# Fitting a minibinder to a dehydrogenase domain

How can one small protein cover a greasy surface that has charged groups scattered around its rim? Here that surface belongs to a protein from Bacteria candidate phyla containing a D-isomer specific 2-hydroxyacid dehydrogenase catalytic domain. Every structure and every gain, loss or tie described here is a computed estimate, not a measurement.

Target sequence: MARYKVIVSDYDYADLEIEREILQRIGAELIPTQCKTEEEVIRVAEDADAILNQYAPISREVIASLKGCKAIGRYGIGVDTIDVKAATERGIAVVNVPSYCKDEVSDHTLIR

Starting binder: SNEEDIEEVKEIIKELDELVSKKESSSEEEIEFYKKQIERAKEIAEEFKKENPETYKLIVILHLAVNMRYAKEQ

Predicted complex (target, then binder):
């Protein structure tokens, strides 16, 4: 049995081998999906320990449905897809790619 | 134990650092950006390990995953 379940809500890369290699080091199972809607994300991510997200909506309703999720990682600069306030209320960390053009941390990822 | 989890995360961070150092086509600015993200991952690990070993491990791993993917897609 995998120690962790990590859902990819959606992605437009050729493969996820980078993620798989990193995640397997902690015994995590990577489950790729291609969600477009909140309802689709809810269906696949309810039991996830973590989510990797590119464009699918990680709305307040999605976040409310999560039973044990501890972290959401966003593929990209900014966090427009993710309701960070809702995630913070649930103790879910949000991690993203900080802006290259700025030295300050531009993410909202670890505000508690 | 926390010590085993910390060593596991350090090994993963080392691997990311090596991959960034091998990007010969990257500018000095891009390399510096990635090294800042690696240092950020270390800070996150230190800050969160007191609360929950499972939580900080996932946070660091997701940070590394999205940033290594970003570096690959450049």
């Amino acid at each position: 049995m995998a120690r962790y379940k990590v859902i990819v809500s959606d992605y437009d890369y050729a493969d996820l081998e980078i993620e798989r290699e990193i995640l397997q080091r902690i015994g995590a199972e990577l489950i790729p999906t291609q969600c477009k809607t909140e309802e689709e994300v809810i269906r696949v991510a309810e039991d996830a320990d973590a989510i990797l997200n590119q464009y699918a909506p990680i709305s307040r309703e999605v976040i409310a449905s999560l039973k044990g999720c501890k972290a959401i990682g966003r593929y990209g600069i900014g966090v427009d897809t993710i309701d960070v306030k809702a995630a913070t209320e649930r103790g879910i960390a949000v991690v993203n790619v900080p802006s290259y053009c700025k030295d300050e941390v531009s993410d909202h990822t670890l505000i508690r | 134990s926390n010590e085993e989890d910390i060593e596991e995360v350090k090994e993963i961070i080392k691997e990311l650092d090596e991959l960034v150092s091998k990007k010969e086509s990257s500018s000095e600015e891009e390399i510096e950006f990635y090294k800042k993200q690696i240092e950020r991952a270390k800070e996150i690990a230190e800050e969160f390990k007191k609360e929950n070993p499972e939580t900080y491990k996932l946070i660091v791993i997701l940070h590394l995953a999205v940033n290594m993917r970003y570096a690959k897609e450049q």

The 74-residue binder lays its third helix across the target's helices and strands, while its first two helices touch the margins. Each mutant is made from the best design so far and compared with it.

## 1. K36R+K57R

What happens when two lysines become arginines? Predicted binding is about the same, and the starting design stays. In helix 3, R57 adds a hydrogen bond and packing with the target's Y4 but, like lysine, sits near its positive R3. In helix 2, R36 only grazes the target.

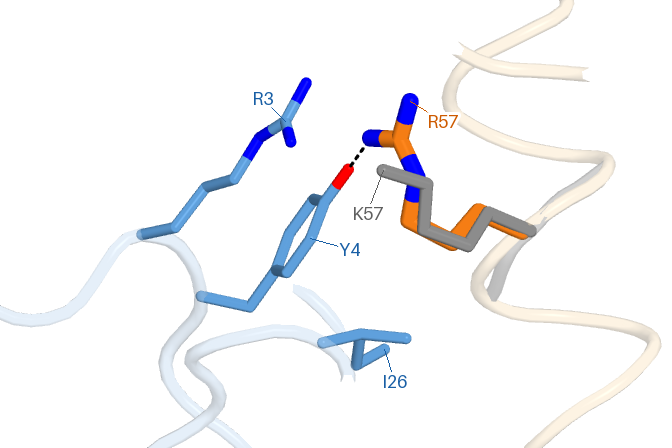
K57R beside target R3, Y4 and I26, with the old side chain gray, the new one orange and target residues blue. Throughout, dashed lines are the polar contacts of just the one model drawn; the text counts only contacts that most of the models share.

## 2. E54M+L58I+R69M

Can helix 3 take two methionines and an isoleucine? Computed binding goes down sharply. M69 still packs against the target's Y13 and Y75 but cannot make arginine's salt bridges to D15 and E19. M54 loses the hydrogen bond to target Y4, and I58 lets go of D49 and K70. Any of these losses could contribute.

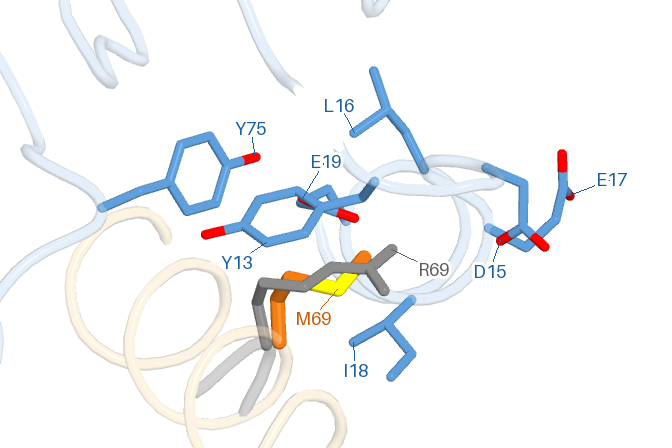
R69M among target Y13, D15, E19 and Y75.

## 3. E8Y+L58E+Y70R

What if one charge is removed and two are added? The mutant is far inferior by the score, and its placement is too uncertain to read contacts from. One plausible cause is that E58 brings an acid to where leucine packed against the target's Y4 and acidic D49.

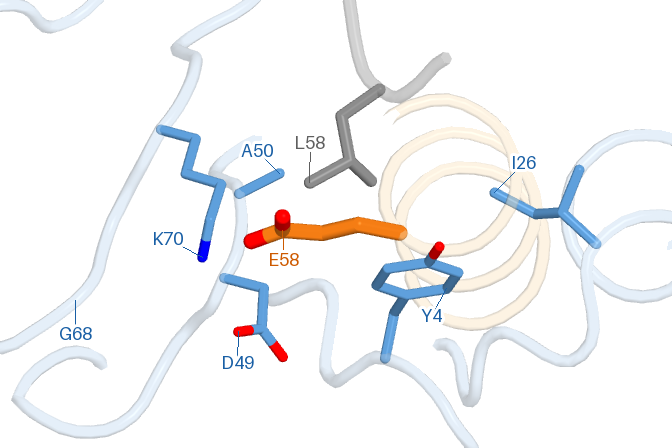
L58E near target Y4, D49 and K70, with the mutant laid onto the earlier design's pose.

## 4. E54D+I61V+Y70Q

How does helix 3 fare with three smaller side chains? The mutant outperforms in silico and becomes the best design so far. D54 keeps the hydrogen bond to target Y4 and adds packing with K70. V61 retains isoleucine's greasy target neighbors, I22, L23 and I26, and Q70 still rests on V97. The binder's A65 now meets target E19, hinting at a closer fit, though no single mutation can take the credit.

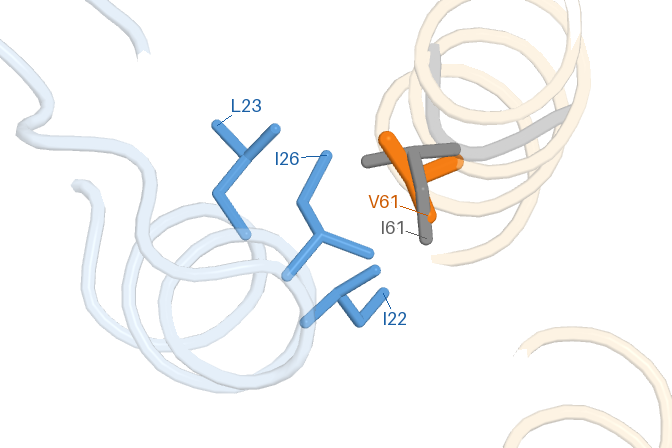
I61V against target I22, L23 and I26.

## 5. I44V+D54I+L64V

What do three β-branched hydrophobic residues bring? Predicted binding is weaker. I54 cannot hydrogen-bond to the target's Y4 and loses K70, while V64 mostly withdraws from I22. V44, in helix 2, gains target L110, and the binder's K57 picks up a hydrogen bond to Y4, but these apparently do not compensate.

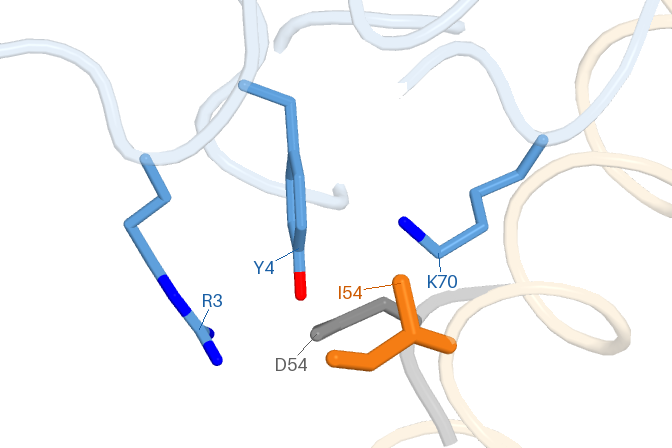
D54I near target R3, Y4 and K70.

## 6. N67D+R69M

How does a more negative end to helix 3 behave? It underperforms badly in silico, and the binder shifts. M69 again gives up the salt bridges to the target's D15 and E19 and the hydrogen bond to the D15 backbone. D67 loosens contact with target V97, so the blame may be shared.

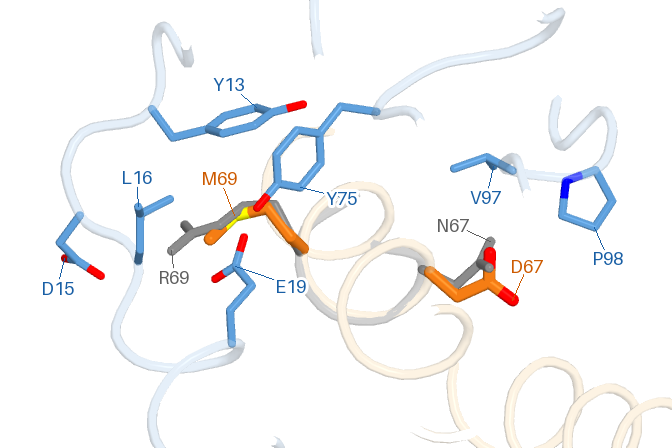
R69M and N67D with target D15, E19, Y75, V97 and P98.

## 7. F48Y+L58I

Do an added hydroxyl and a moved methyl group matter? This mutant is expected to be a weaker binder. Y48, in helix 2, keeps the target's I111 but loses R112. I58 keeps target Y4 and K70 but loses D49 and A50, suggesting that leucine, which branches farther from the backbone, fills this recess better.

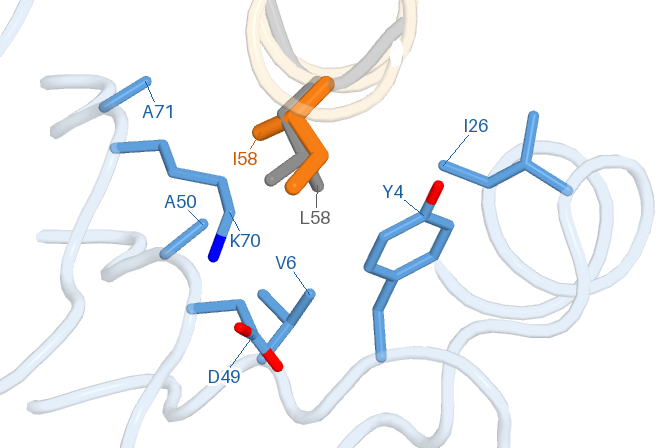
L58I near target Y4, D49, A50 and K70.

## 8. E32R+V66M+Q74N

What comes of a charge reversal, a longer hydrophobe and a shorter amide? Computed binding goes up, and all three mutations are carried forward. M66 keeps valine's contacts with the target's G73, R74, Y75 and V97 and also reaches L52 and V95. Its flexible chain plausibly fills space over the strands. The binder's terminal N74 settles against target Y100 and may help too, while R32 makes no lasting contact.

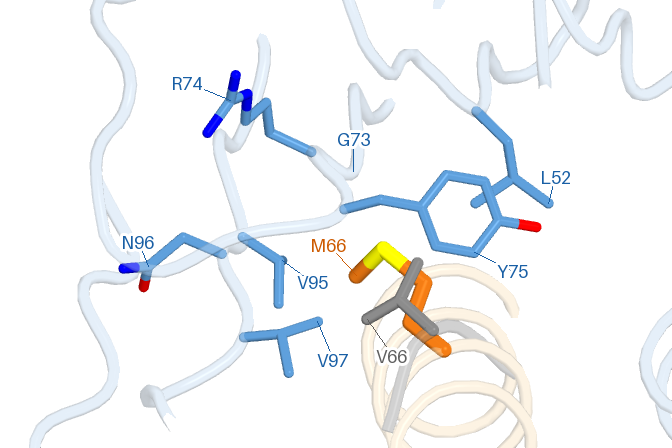
V66M over target L52, G73, R74, Y75, V95 and V97.

## 9. K57N+V61Q+L64Y

Can two amides and a tyrosine serve along helix 3? The mutant is inferior by the score. Polar Q61 loses the target's I22 and L23, and N57 loses Y4, although Y64 does pack on I22. The binder shifts, and its first helix lets go of target R25. An amide probably suits the greasy patch at position 61 poorly.

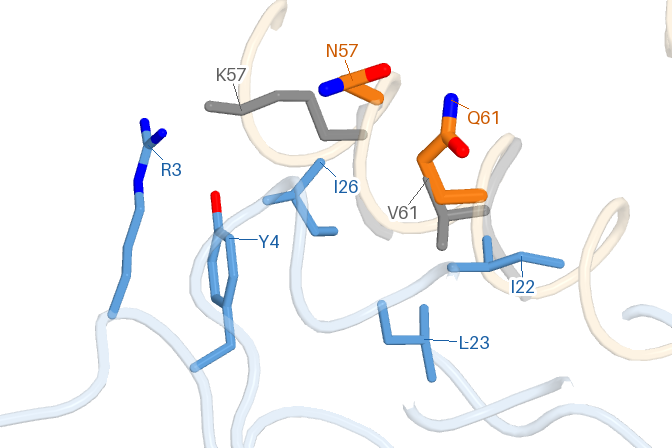
V61Q and K57N near target Y4, I22, L23 and I26.

## 10. V61N+H63N+R69F

What about two asparagines and an aromatic ring? Predicted binding is much weaker, and the pose moves. F69 touches the target's Y13, E19 and Y75 but offers neither charge nor hydrogen bonds to the acids there. N61 keeps only I26 of the target's greasy patch, and N63, like the histidine before it, makes only faint contact.

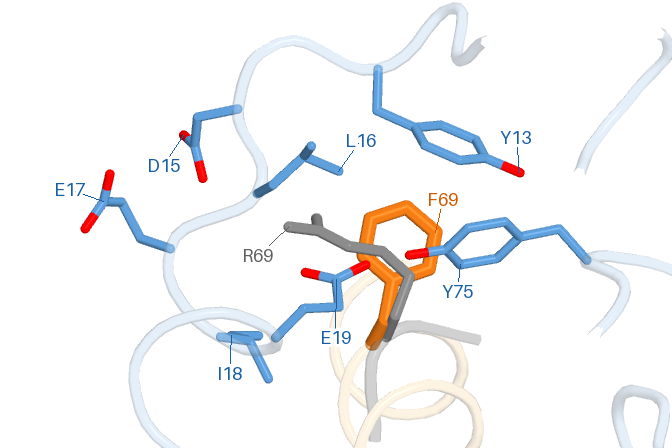
R69F among target Y13, D15, E19 and Y75.

## 11. L62M+N67S

How do a methionine and a serine fare in mid-helix? The mutant is expected to be a stronger binder and becomes the best design so far. M62 keeps the target's A50, L52 and A71 and adds I72, perhaps because an unbranched chain adapts to the strand surface. S67 only brushes target V97, but the binder's nearby Q70 gains a hydrogen bond to that residue's backbone. Either mutation could be responsible.

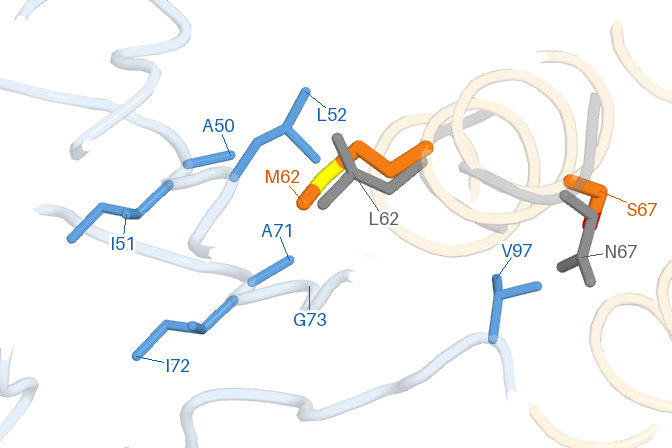
L62M and N67S with target A50, L52, A71, I72 and V97.

## 12. V61A+R69I

Will alanine and isoleucine do at these two positions? Computed binding goes down. A61 is too short to keep the target's I22 and L23, and I69 loses Y75 along with the polar links to D15 and E19. Helix 1 rearranges its contacts, but these do not clearly explain why the drop is milder than in the earlier mutants lacking R69.

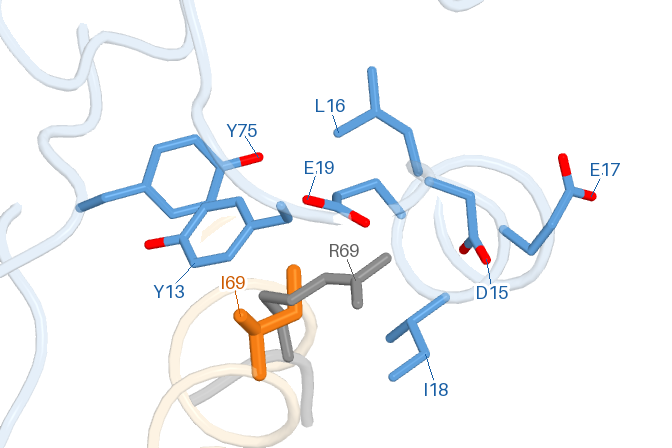
R69I near target Y13, D15, I18, E19 and Y75.

## 13. L16I+E29K+K72L

What does one mutation in each helix do? Predicted binding is essentially unchanged, so none is kept. I16 holds the target's I22 as leucine did, L72 holds I18 as lysine did, and K29 eases away from Y100. These peripheral positions seem tolerant.

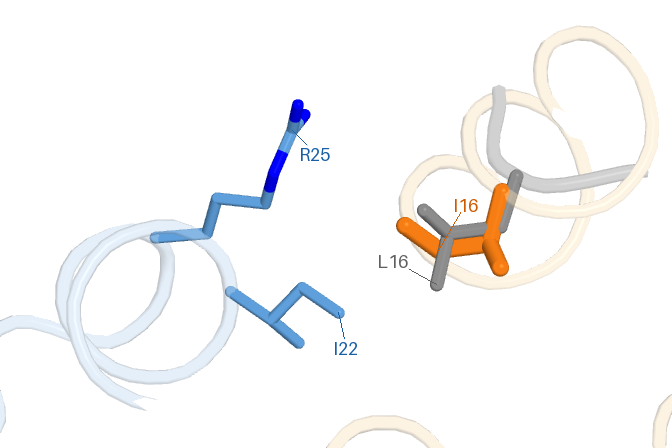
L16I beside target I22 and R25.

## 14. E47Y+A65R+R69E

Can the arginine move one helical turn, with glutamate in its place and tyrosine at 47? The mutant underperforms severely in silico. R65 does take over the salt bridges to the target's D15 and E19, but the binder adopts a different pose. E69 touches only target Y13, and Y47 loses a backbone hydrogen bond with R112. Recreating the salt bridges is apparently not enough.

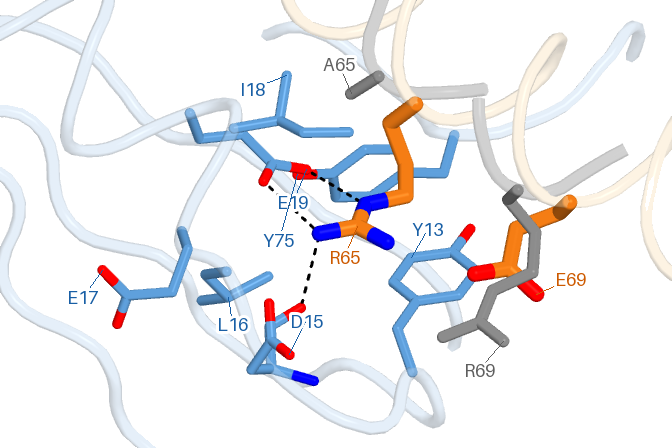
A65R and R69E near target Y13, D15, E19 and Y75, with the old binder laid onto the new pose.

## 15. R40P+K57R

What if K57R is paired with a proline in helix 2? Computed binding goes down steeply. R57 again hydrogen-bonds to the target's Y4, while the binder's Q70 loses its bond to V97. Position 40 makes little contact before or after. Since K57R was tolerated in an earlier background, the likelier cause is proline disturbing the helix.

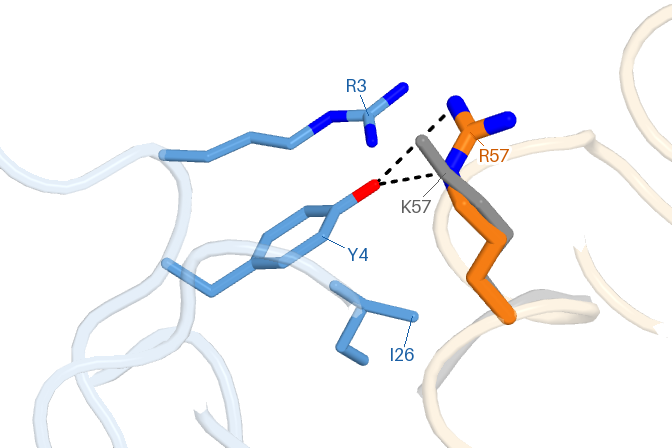
K57R beside target R3, Y4 and I26.

## 16. I59F+A65E

Is there room for a ring and an acid in helix 3? This is expected to be a much weaker binder. E65 hydrogen-bonds to the target's Y75 but sits close to E19, where repulsion is likely. The binder's R69 loses its salt bridge to target D15, and F59 loses isoleucine's contact with A71.

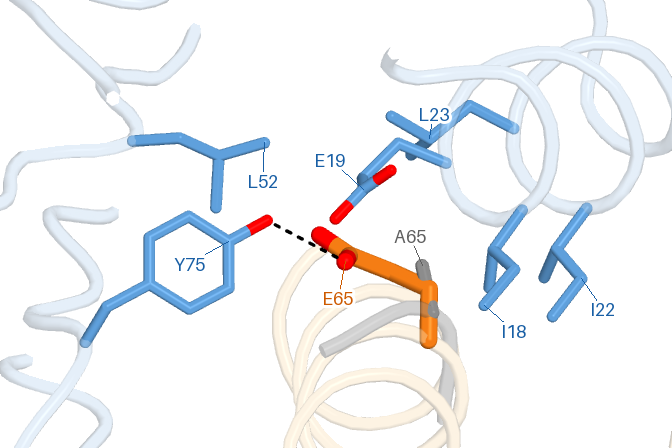
A65E near target E19, I22, L52 and Y75.

## 17. Q37I+I59M+V61Y

How do isoleucine, methionine and tyrosine fare together? The mutant ties by the score and is not kept. M59 retains the target's A71, A93 and V95 and adds V94. Y61 trades target L23 for R25 but holds I22 and I26, so a large ring can apparently cover this patch. I37, in helix 2, makes only glancing contact.

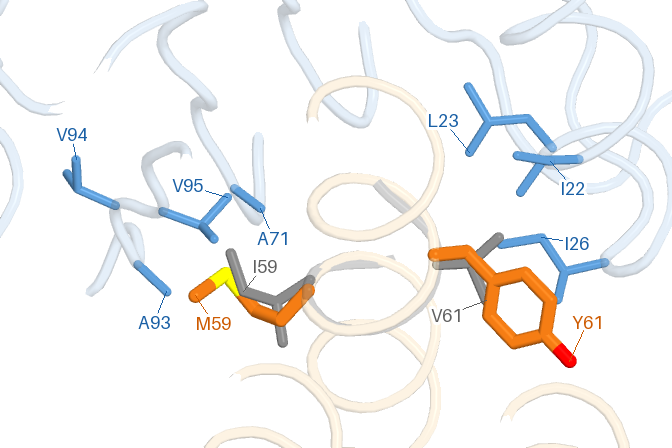
I59M and V61Y with target I22, I26, A71, A93, V94 and V95.

## 18. L16H+Q37L+K57P

What follows from changing all three helices, with proline in the third? Predicted binding is far weaker. H16 keeps the target's I22, and L37 hardly touches the target. P57 loses target Y4, as does the binder's D54. Proline lacks the backbone NH that helices use, so it may distort the start of helix 3.

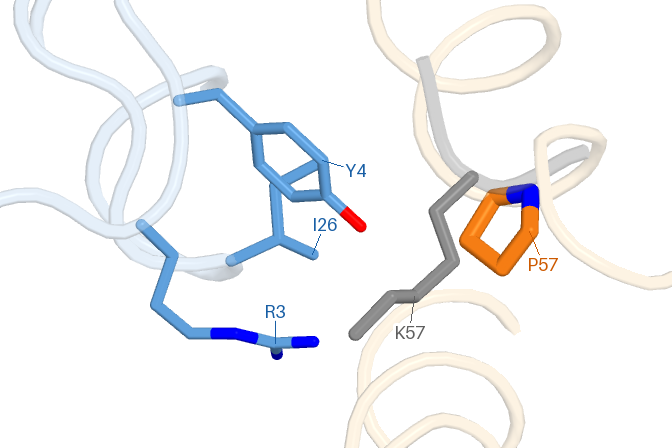
K57P near target R3, Y4 and I26.

## 19. E29D+A65L+R69Q

Can glutamine stand in for arginine, alongside a larger residue at 65 and a shorter acid at 29? The mutant is markedly inferior by the score. Q69 hydrogen-bonds to the target's E19 and the D15 backbone but cannot form salt bridges. L65 reaches target L52, yet the binder's V61 loses L23, which may signal crowding. D29 drifts from target Y100.

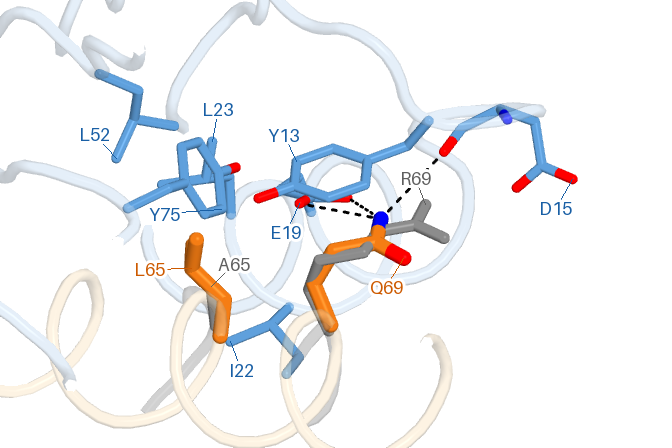
R69Q and A65L with target D15, E19, I22, L23, L52 and Y75.

## What this target wants

The best design overall is mutant 11, which carries E32R+E54D+I61V+L62M+V66M+N67S+Y70Q+Q74N. It far outperforms the starting design in silico, and its interface is predicted with confidence.

Final binder: SNEEDIEEVKEIIKELDELVSKKESSSEEEIRFYKKQIERAKEIAEEFKKENPDTYKLIVVMHLAMSMRQAKEN

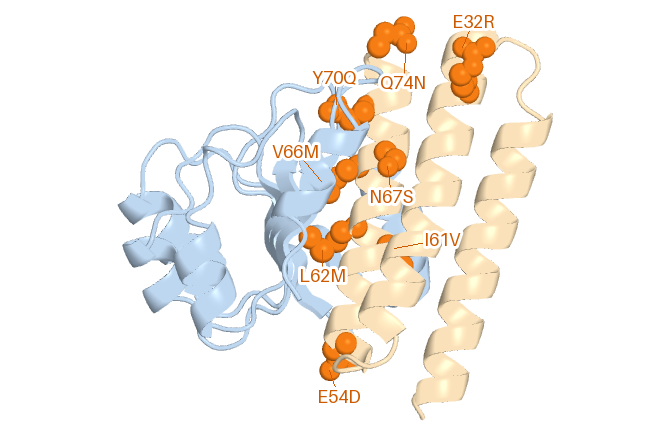
The whole final complex, with the target pale blue, the binder pale orange and side chains that differ from the start as orange spheres.

The predictions favor an intact third helix with a hydrophobic middle. They favor leucine at 58 against the target's Y4, D49 and A50, isoleucine or methionine at 59, and flexible methionines at 62 and 66 over the target's strands. Position 61 appears to need enough nonpolar surface to cover target I22 and I26, and position 65 does best as a small alanine.

Polar groups flank this core. The predictions favor R69 paired with the target's D15 and E19, D54 bonded to Y4 and R3, and Q70 bonded to the V97 backbone. Every mutant that replaces R69 fares worse, although each carries other mutations too.

With the same caution, the predictions argue against prolines in the helices, acids at 58 or 65, isoleucine at 58, and alanine or amides at 61. They also disfavor trading the hydrogen bond at 54 for hydrophobic packing.